Researcher: The target is flagellar assembly factor FliW from Candidatus Paracaedibacteraceae: MNCETLSIPMTNPHLSERRVIMPQGIIGFGDIQHYTLTPLVLGEGTGLFWELQSVEDMDTSFILMSLPRLKIGETTISDLDFAAAIKHLGINPGDVETYLIISIEMDARGEKTVTANIRAPFVFHSASNRGWQVVLSDPKYPMAQVI

The starting antibody Fv, numbered sequentially along its heavy (H:) and light (L:) chains, is: VH: EVQLQQSGPELVKPGASVKMSCKASGYSSTRYLLHWVKQKPGQGLEWIGYIDTEDGEPKYNEKFKGKATLTSDKSSSTAYMELSSLTSEDSAVYYCARGTLLAYWGQGTLVTVSA VL: DIVMTQSPATLSVTPGDRVSLSCRASQSVFFFNHWYRQKSHESPRLLIKYVSRLLSGIPSRFSGSGSGSDFTLSINSVEPEDVGVYYCQNALSSSTTFGSGTKLEIK

This is the structural model for those sequences.
């Protein structure tokens, strides 16, 4: 509802398709290391949703939501927790783009819910074209946050 | 070269059961969802369910609960579907397809139920 | 269950025509809409994923568009090889359903 009435910022150069090398893959899919990261357009296109598509297996795809453009109620990742989660990568927190993997489920009442994995965000370092799925240590971060 | 190879056609009598297979090869990932889809002659596609090859847990379209049983064997990269209590309404081609996107499909298994 | 309603059921066209195939979901499926084509005696083939994204190898004359519950597959200049039945799909994580199909024929 509010998306149609909001003034959306101009496109960013990184909103085009990018190659992604994931040395450790996505959790559960560690064998797959090469992806493309492409913005999805639904109607007006805003850079909110992205597809992470395996180059190796055409049938393996994940839908991501961009964290800086995400308006989830009160769900946030603290800067300190994020910096701690990526410290082992040797990359400054300000040098990465952050995304959440989303799912859309139908509950027992027939209502749709959209959930985001806050616990294990995807981080992309555009300067090296490398990505990682990192795990936040604090159990307060849910794996299936309703948004 | 990704391939899903399905077992051959089956001619069966009403009331019997049939078990068909779908073998995957050429994939990089060892974990995937393996879907089954029914198509009666001259008709559309009807989703039966999937099985997650990692934990062997199936999920069914409610219409097919009790009719179809999905299993998988990790060691051979083969999934199976068994159809029970066959009637003429079960005569169809049955496809397997894999992934979070159904980009690769098997060639189909024809099941004919006749008296 | 989400019902995917396709129209028309059959579309007879002349090569070179521009055509549009309609698909409507009974509830919003957001962008979890895919399109398939099935040629006679063949398995279905995925053409368009996530409303508008063409798979590799699919000719650029194909396009997809839509808005959560109302989706369109377009072919801007039909060729004889485009005959077949086109299916739209609801691809939500917890369930999936296919539309009844639109048969595309050359006149």
């Amino acid at each position: 509802m509010n998306c149609e009435t909001l003034s959306i910022p101009m496109t960013n150069p990184h909103l085009s398709e990018r190659r992604v090398i994931m040395p450790q893959g996505i959790i559960g899919f560690g064998d797959i290391q090469h992806y493309t990261l492409t913005p999805l357009v639904l109607g007006e296109g805003t850079g909110l949703f992205w597809e992470l598509q395996s180059v190796e297996d055409m049938d393996t795809s994940f839908i991501l939501m961009s964290l800086p453009r995400l308006k989830i109620g009160e769900t946030t990742i603290s800067d300190l927790d994020f910096a701690a989660a990526i410290k082992h990568l040797g990359i400054n927190p300000g040098d990465v783009e952050t995304y959440l993997i989303i799912s859309i489920e139908m509950d027992a009442r027939g209502e749709k819910t959209v959930t985001a994995n806050i616990r294990a965000p995807f981080v992309f370092h555009s300067a090296s074209n490398r990505g990682w799925q990192v795990v936040l240590s604090d159990p307060k971060y849910p794996m299936a946050q309703v948004i | 070269e990704v391939q899903l190879q399905q077992s051959g056609p089956e001619l069966v009598k009403p009331g019997a059961s049939v078990k068909m297979s779908c073998k995957a090869s050429g994939y990089s990932s060892t974990r995937y969802l393996l879907h089954w889809v029914k198509q009666k002659p001259g008709q559309g596609l009807e989703w039966i369910g999937y099985i997650d090859t990692e934990d062997g847990e199936p999920k069914y379209n409610e219409k097919f609960k009790g009719k179809a049983t999905l299993t998988s064997d990790k060691s051979s990269s083969t999934a199976y579907m068994e159809l029970s209590s066959l009637t003429s309404e079960d005569s169809a081609v049955y496809y397997c397809a894999r992934g979070t996107l159904l980009a690769y499909w098997g060639q189909g298994t024809l099941v004919t139920v006749s008296a | 269950d989400i019902v995917m309603t396709q129209s028309p059921a059959t579309l007879s066209v002349t090569p070179g025509d521009r055509v549009s195939l309609s698909c409507r979901a009974s509830q919003s499926v957001f962008f979890f809409n895919h399109w398939y084509r099935q040629k006679s005696h063949e398995s279905p083939r995925l053409l368009i994923k996530y409303v508008s994204r063409l798979l590799s190898g699919i000719p650029s004359r194909f396009s997809g568009s839509g808005s959560g519950s109302d989706f369109t597959l377009s072919i801007n200049s039909v060729e004889p090889e485009d005959v077949g039945v086109y299916y739209c799909q609801n691809a939500l994580s917890s369930s999936t359903t296919f539309g009844s199909g639109t048969k595309l024929e050359i006149k």

Modeller: Every structure and binding outcome here is computed, and none is measured.

Researcher: Should the candidate with L:F31→M and L:Y50→R be considered a gain-of-binding variant?

Modeller: No, it is predicted to lose a great deal of binding, so the starting design remains the baseline. Target residues carry no prefix: L:F31 rests against the hydrophobic L40, L42, F49 and I63, while L:Y50 lies against E51 and I63 and hydrogen-bonds to S61. The candidate cannot be placed reliably on the target, so its contacts are unknown. Lost aromatic packing is a plausible cause, but neither edit can be blamed alone.

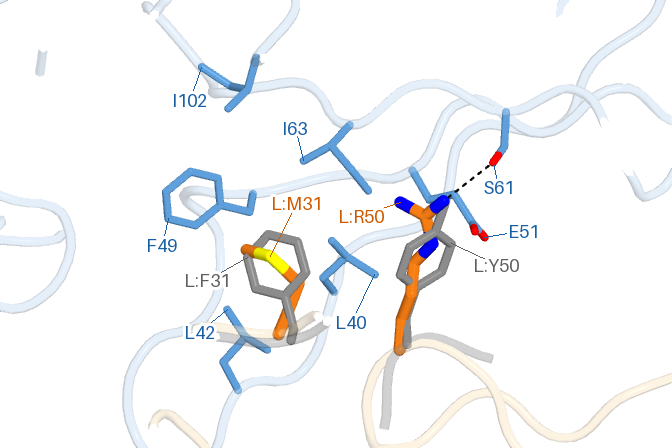
L:F31→M and L:Y50→R, with old side chains gray, new ones orange and target residues including L40, L42, F49, E51 and I63 blue. Dashes in these pictures mark polar contacts in a single prediction; the text counts only contacts that most of the models share.

Researcher: How would you describe the impact of L:F31→I with L:S94→N on binding?

Modeller: Negative, by prediction, and the baseline stays. L:I31 reaches L42 and I63 but gives up L40 and F49, suggesting that isoleucine covers too little of that patch. L:S94 touches E105 and M106 and hydrogen-bonds to the M106 backbone, whereas L:N94 finds no lasting partner. The backbone bond between L:S93 and I104 also disappears, so either edit could contribute.

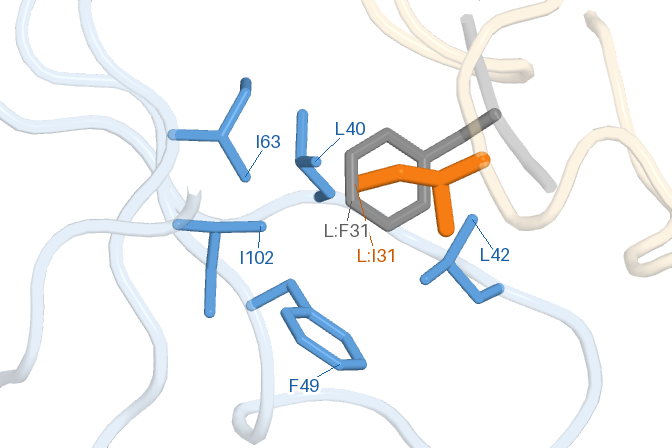
L:F31→I beside target L40, L42, F49 and I63.

Researcher: Is H:S28→T likely to strengthen binding?

Modeller: No, it is predicted to be neutral and is not kept. Threonine preserves the backbone hydrogen bond to D57 and adds contact with D31 and E56. An extra methyl group beside acidic side chains probably offers little.

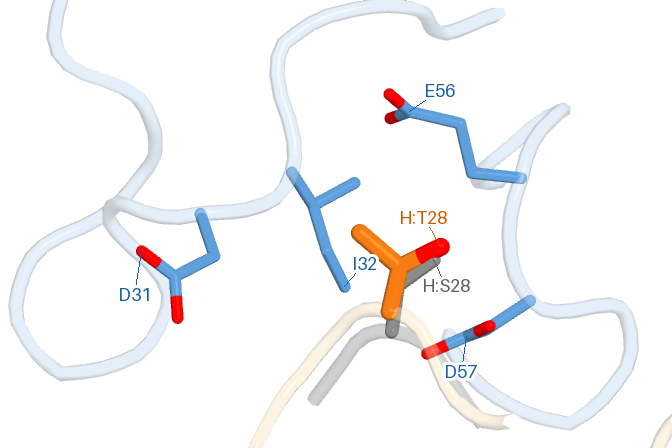
H:S28→T near target D31, I32, E56 and D57.

Researcher: Briefly: L:V51→Y and binding?

Modeller: No real effect is predicted, so valine stays. Its nonpolar contact with L42 gives way to a hydrogen bond from tyrosine to the V41 backbone. Elsewhere, L:R53 leaves T38 and L:S93 loses its backbone pairing with I104. The gains and losses may cancel.

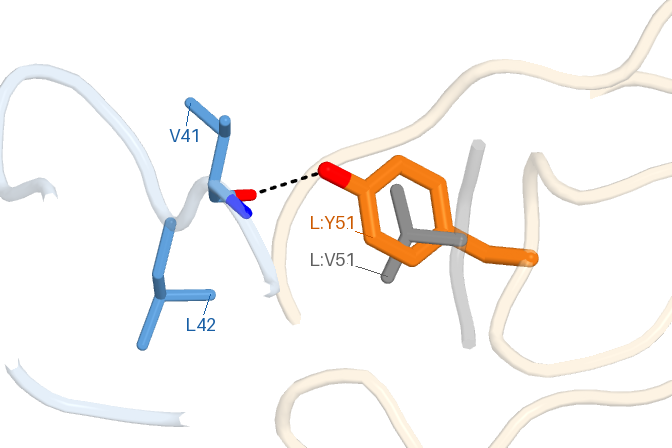
L:V51→Y beside target V41 and L42.

Researcher: Does H:Y104→K with L:Y50→K count as a gain-of-binding variant?

Modeller: No, modelled binding is about the same, and neither edit is carried forward. H:Y104 sits against M58 and D59, but H:K104 makes no stable contact. L:K50 gives up the hydrogen bond to S61, yet lies along L40, E51 and I63 and forms a salt bridge with E51. Lysine's hydrocarbon stem and charged tip seem to suit that mixed surface, perhaps offsetting the heavy-chain loss.

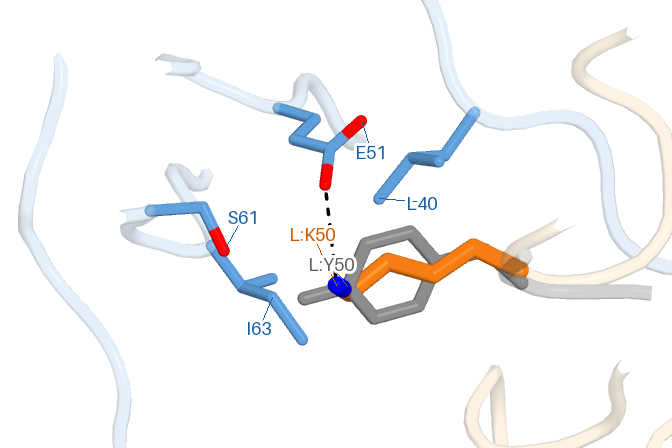
L:Y50→K among target L40, E51, S61 and I63.

Researcher: What is the impact of H:S29→F with H:E54→K on binding?

Modeller: Positive, according to the prediction, and this candidate becomes the baseline. The edited residues' own contacts do not explain it. H:F29 loses serine's contacts with I32 and D57, and neither H:E54 nor H:K54 holds the target steadily.

The gain may come from a shifted pose. H:R31 now leans on target F29 and forms a salt bridge with target D31, while H:Y32 hydrogen-bonds to T60, although H:T100 and H:L101 lose backbone pairing with D59. A more positive heavy chain might also suit this acidic region, but the edits' contributions cannot be separated.

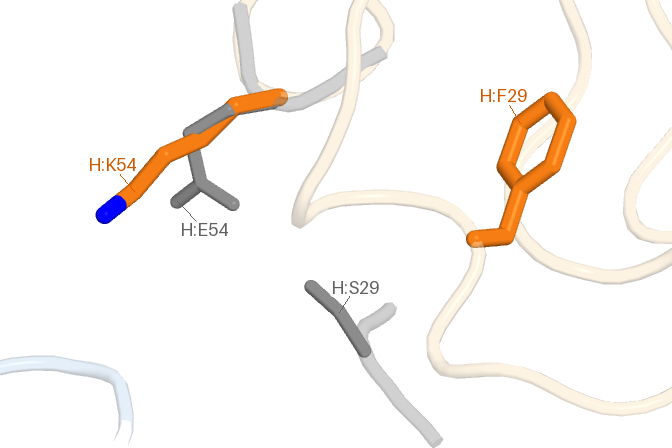
H:S29→F and H:E54→K, with the old binder laid onto the new pose and no target residue near enough to draw.

Researcher: Is L:F30→L likely to strengthen binding?

Modeller: Yes, the prediction is stronger binding, and the edit joins the baseline. In the shifted pose, L:F30 touches N2 and C3 near the target's amino terminus, as well as I104 and K112. Leucine keeps I104 and K112, leaves the terminus and reaches L42, while H:A103 gains a backbone hydrogen bond to D59. A smaller side chain that is still hydrophobic may settle more easily here.

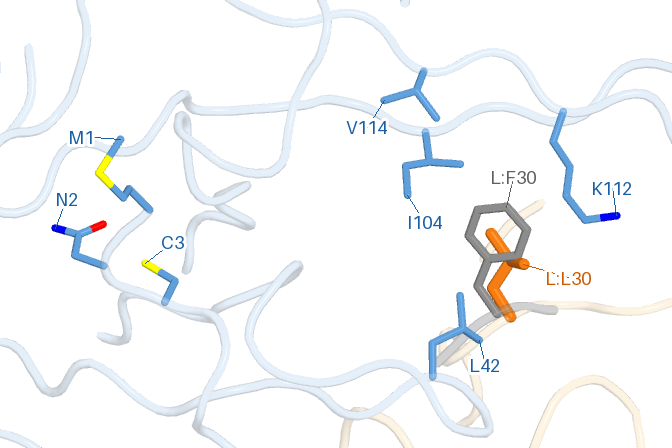
L:F30→L with target N2, C3, L42, I104 and K112.

Researcher: In brief, H:R98→S and binding?

Modeller: It impairs predicted binding severely, so arginine stays. H:R98, in CDR-H3, forms salt bridges with D57 and D59 on an acidic target loop. Serine is short and uncharged and only grazes D59. A new hydrogen bond from H:Y104 to D57 apparently cannot replace the charge pairing.

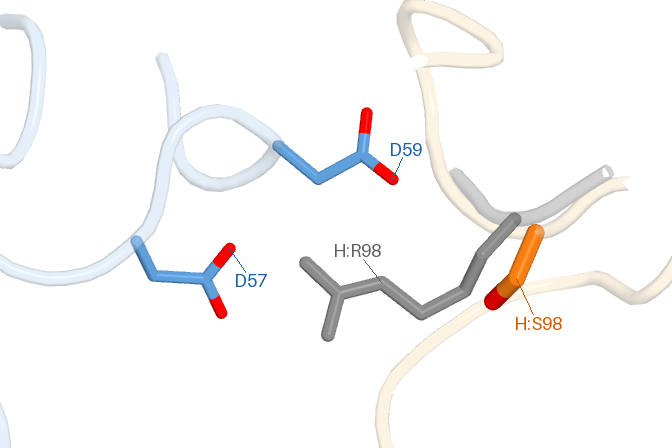
H:R98→S facing target D57 and D59.

Researcher: Should L:Q27→T with L:F31→L be considered a gain-of-binding variant?

Modeller: No, a large loss is predicted, and both edits are dropped. L:Q27 only skims R109 and G110, while L:T27 settles against M106. L:L31 holds L40 and L42 but misses F49 and I63. Leucine probably cannot span the patch as the flat ring does, though the accompanying edit leaves that unproven.

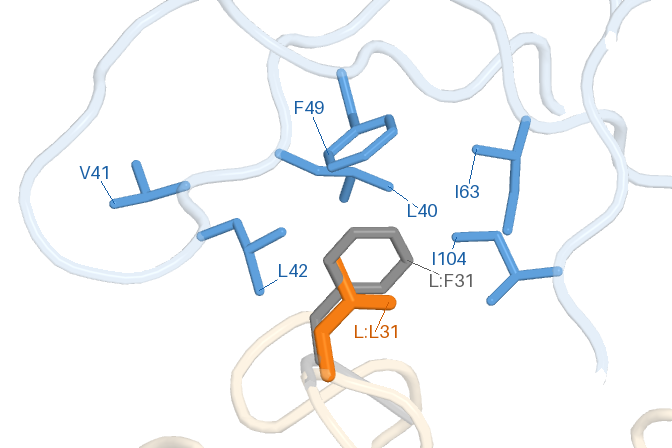
L:F31→L beside target L40, L42, F49 and I63.

Researcher: How would you describe the impact of L:F32→L?

Modeller: Negligible in the prediction, so the baseline is unchanged. This CDR-L1 phenylalanine touches I63 and I104, and leucine retains only I104. L:F31 picks up I104 and H:G99 gains a backbone hydrogen bond to D59, which may compensate. L:L30 also leaves L42 at no evident cost, so that contact alone is unlikely to explain the benefit of L:F30→L.

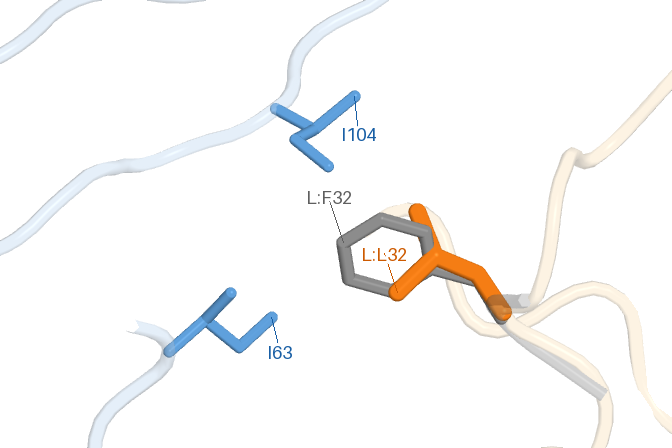
L:F32→L next to target I63 and I104.

Researcher: Are L:F31→Y and L:Y50→W together likely to strengthen binding?

Modeller: No, they are expected to weaken it greatly, and neither is kept. L:Y31 touches L40 and L42 but loses F49 and I63, while L:W50 keeps E51 and I63 but loses L40. A hydroxyl may be unwelcome in the hydrophobic patch, or the larger tryptophan may crowd its neighbours. Simply keeping both positions aromatic appears insufficient.

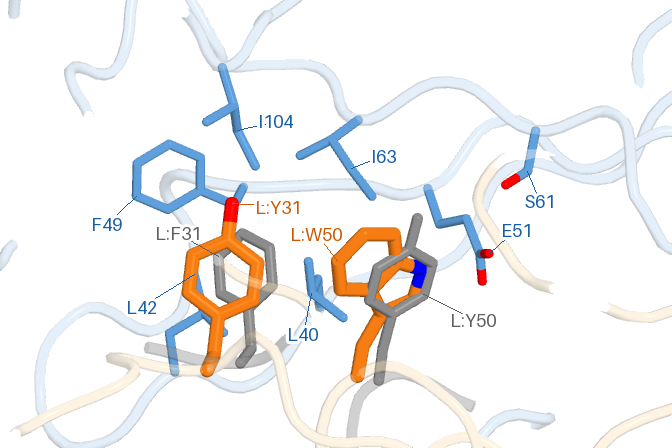
L:F31→Y and L:Y50→W among target L40, L42, F49, E51 and I63.

Researcher: Briefly: H:R98→N and binding?

Modeller: It sharply impairs computed binding, and the baseline stands. Asparagine just brushes D59, and the salt bridges to D57 and D59 vanish, although H:Y32 gains a hydrogen bond to D57. As with serine, polarity seems a poor substitute for arginine's reach and positive charge.

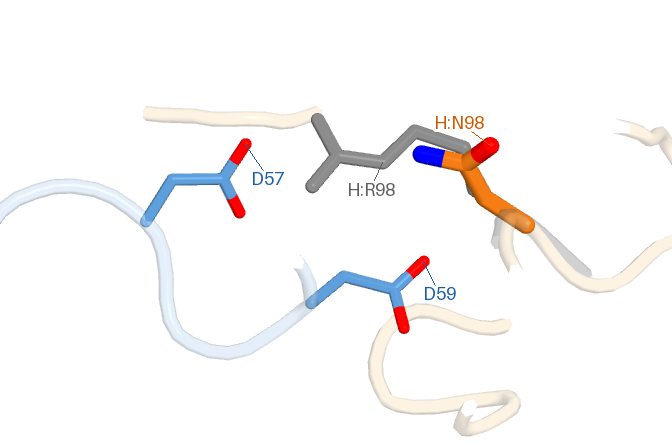
H:R98→N facing target D57 and D59.

Researcher: Is L:F31→L with L:R53→L a gain-of-binding variant?

Modeller: No, it loses predicted binding and is set aside. Of the phenylalanine's partners, L:L31 retains only L42. L:R53, in CDR-L2, hydrogen-bonds to T38 and forms a salt bridge with E51; leucine can do neither, and rests against L40 and E51 instead. The loss is milder than in the other L:F31→L candidate, but the partner edits differ, so the cost of each remains uncertain.

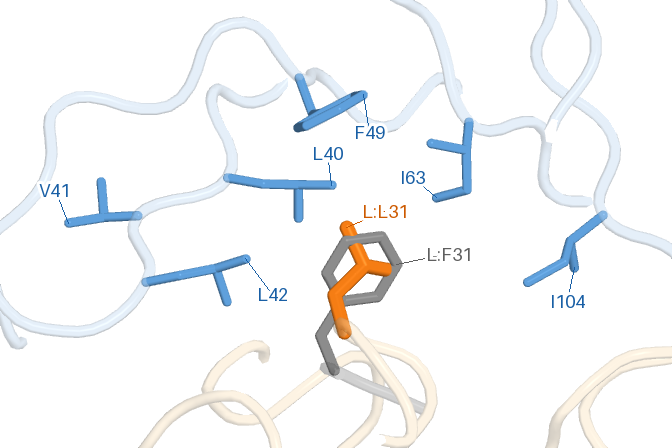
L:F31→L with target L40, L42, F49, I63 and I104.

Researcher: What impact do H:R98→P and L:L30→G have on binding?

Modeller: Strongly negative, by prediction, so both are discarded. In the baseline, H:R98 pairs with D57 and D59, and L:L30 nestles against L42, I104 and K112. No trustworthy pose emerges for the candidate, leaving only chemistry to go on. Proline removes the charge and constrains the backbone, while glycine removes the side chain and may loosen its loop.

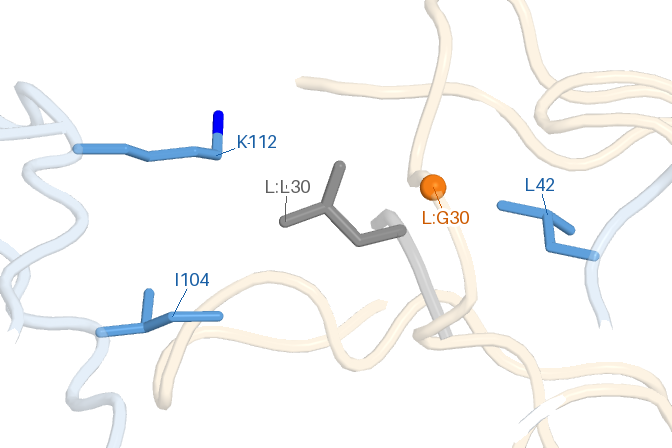
L:L30→G near target L42, I104 and K112.

Researcher: Is L:Y50→N with L:R53→E likely to strengthen binding?

Modeller: No, it is predicted to bind far more weakly, and the baseline holds. L:N50 hydrogen-bonds to E51 but lacks the ring's packing against L40, E51 and I63. L:E53 loses T38 and puts a negative charge beside E51, where arginine supplies a salt bridge. Repulsion and reduced packing could both contribute.

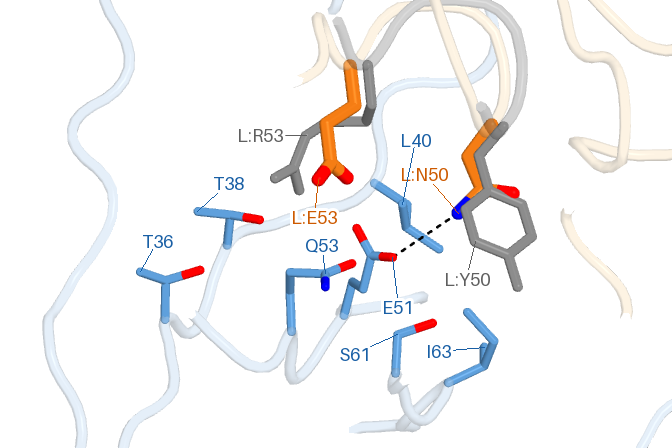
L:Y50→N and L:R53→E around target T38, L40, E51 and I63.

Researcher: In short, L:Y50→F with L:L92→G and binding?

Modeller: The pair greatly impairs modelled binding and is not adopted. L:F50 keeps E51 and I63 but loses L40. L:L92, in CDR-L3, covers I104, E105, M106 and K112, whereas glycine scarcely reaches I104. L:L30 also comes away from L42 and I104. Removing the leucine may undo a shared hydrophobic cluster, though the missing tyrosine hydroxyl could matter too.

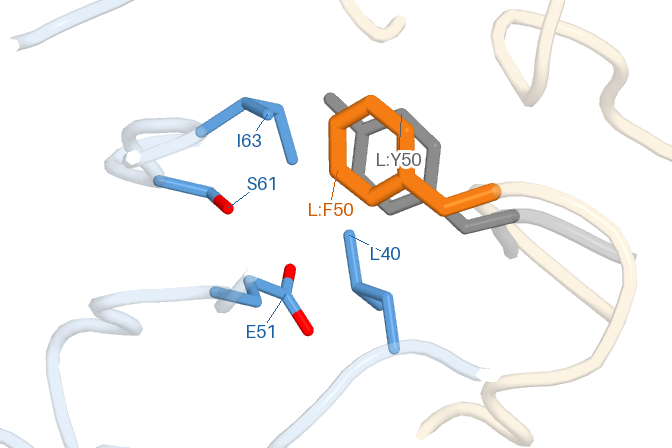
L:Y50→F among target L40, E51, S61 and I63.

Researcher: Should H:G99→E be considered a gain-of-binding variant?

Modeller: No, it is predicted to lose binding, so glycine stays. Both residues make only marginal contact with D59. H:T100 gains hydrogen bonds to D59, but L:L30 loses L42 and L:F32 loses I63. Those losses also occur in the neutral L:F32→L candidate, so the contacts give no clear explanation. An acid beside the acidic target loop, or reduced flexibility in CDR-H3, may be responsible.

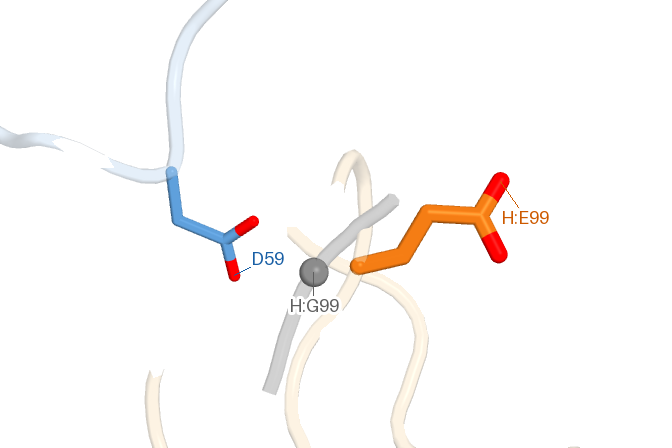
H:G99→E beside target D59.

Researcher: Which design is best overall?

Modeller: The baseline carrying H:S29→F, H:E54→K and L:F30→L, which is predicted to bind far better than the start and has a confidently modelled interface. Its sequence is: VH: EVQLQQSGPELVKPGASVKMSCKASGYSFTRYLLHWVKQKPGQGLEWIGYIDTKDGEPKYNEKFKGKATLTSDKSSSTAYMELSSLTSEDSAVYYCARGTLLAYWGQGTLVTVSA VL: DIVMTQSPATLSVTPGDRVSLSCRASQSVLFFNHWYRQKSHESPRLLIKYVSRLLSGIPSRFSGSGSGSDFTLSINSVEPEDVGVYYCQNALSSSTTFGSGTKLEIK

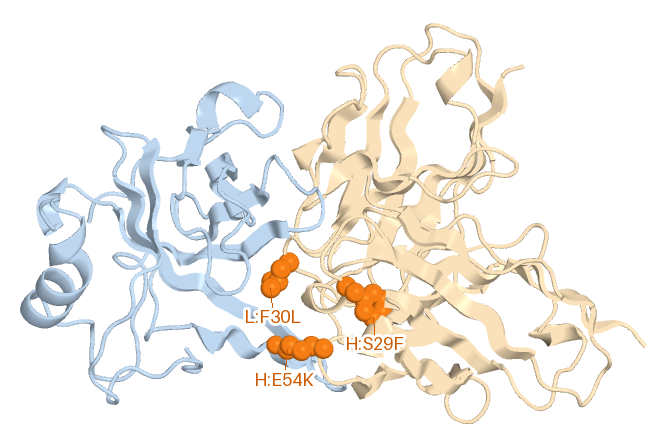
The whole final complex, with the target pale blue, the binder pale orange and side chains that differ from the start as orange spheres.

Researcher: What does this target want from a binder?

Modeller: The predictions favor positive charge facing its acidic residues. The clearest case is H:R98 reaching D57 and D59. H:R31 also pairs with target D31, and L:K49 and L:R53 with E51, while the backbone from H:L101 to H:A103 hydrogen-bonds to D59.

On the hydrophobic surface, they favor closely fitted side chains: phenylalanine at L:31 across L40, L42, F49 and I63, leucine over phenylalanine at L:30, and leucine at L:92 against I104 and M106. Every candidate replacing L:F31 fares worse, although each carries a second edit. L:50 seems to need a side chain spanning L40, E51 and I63, as tyrosine or lysine can. H:28, L:32 and L:51 tolerate the edits tried, without benefit.

The predictions argue against short, uncharged residues at H:98 and glutamate at H:99. Less directly, from paired edits, they also argue against an acid at L:53, altering the L:F31 ring, and cutting L:L30 or L:L92 back to glycine.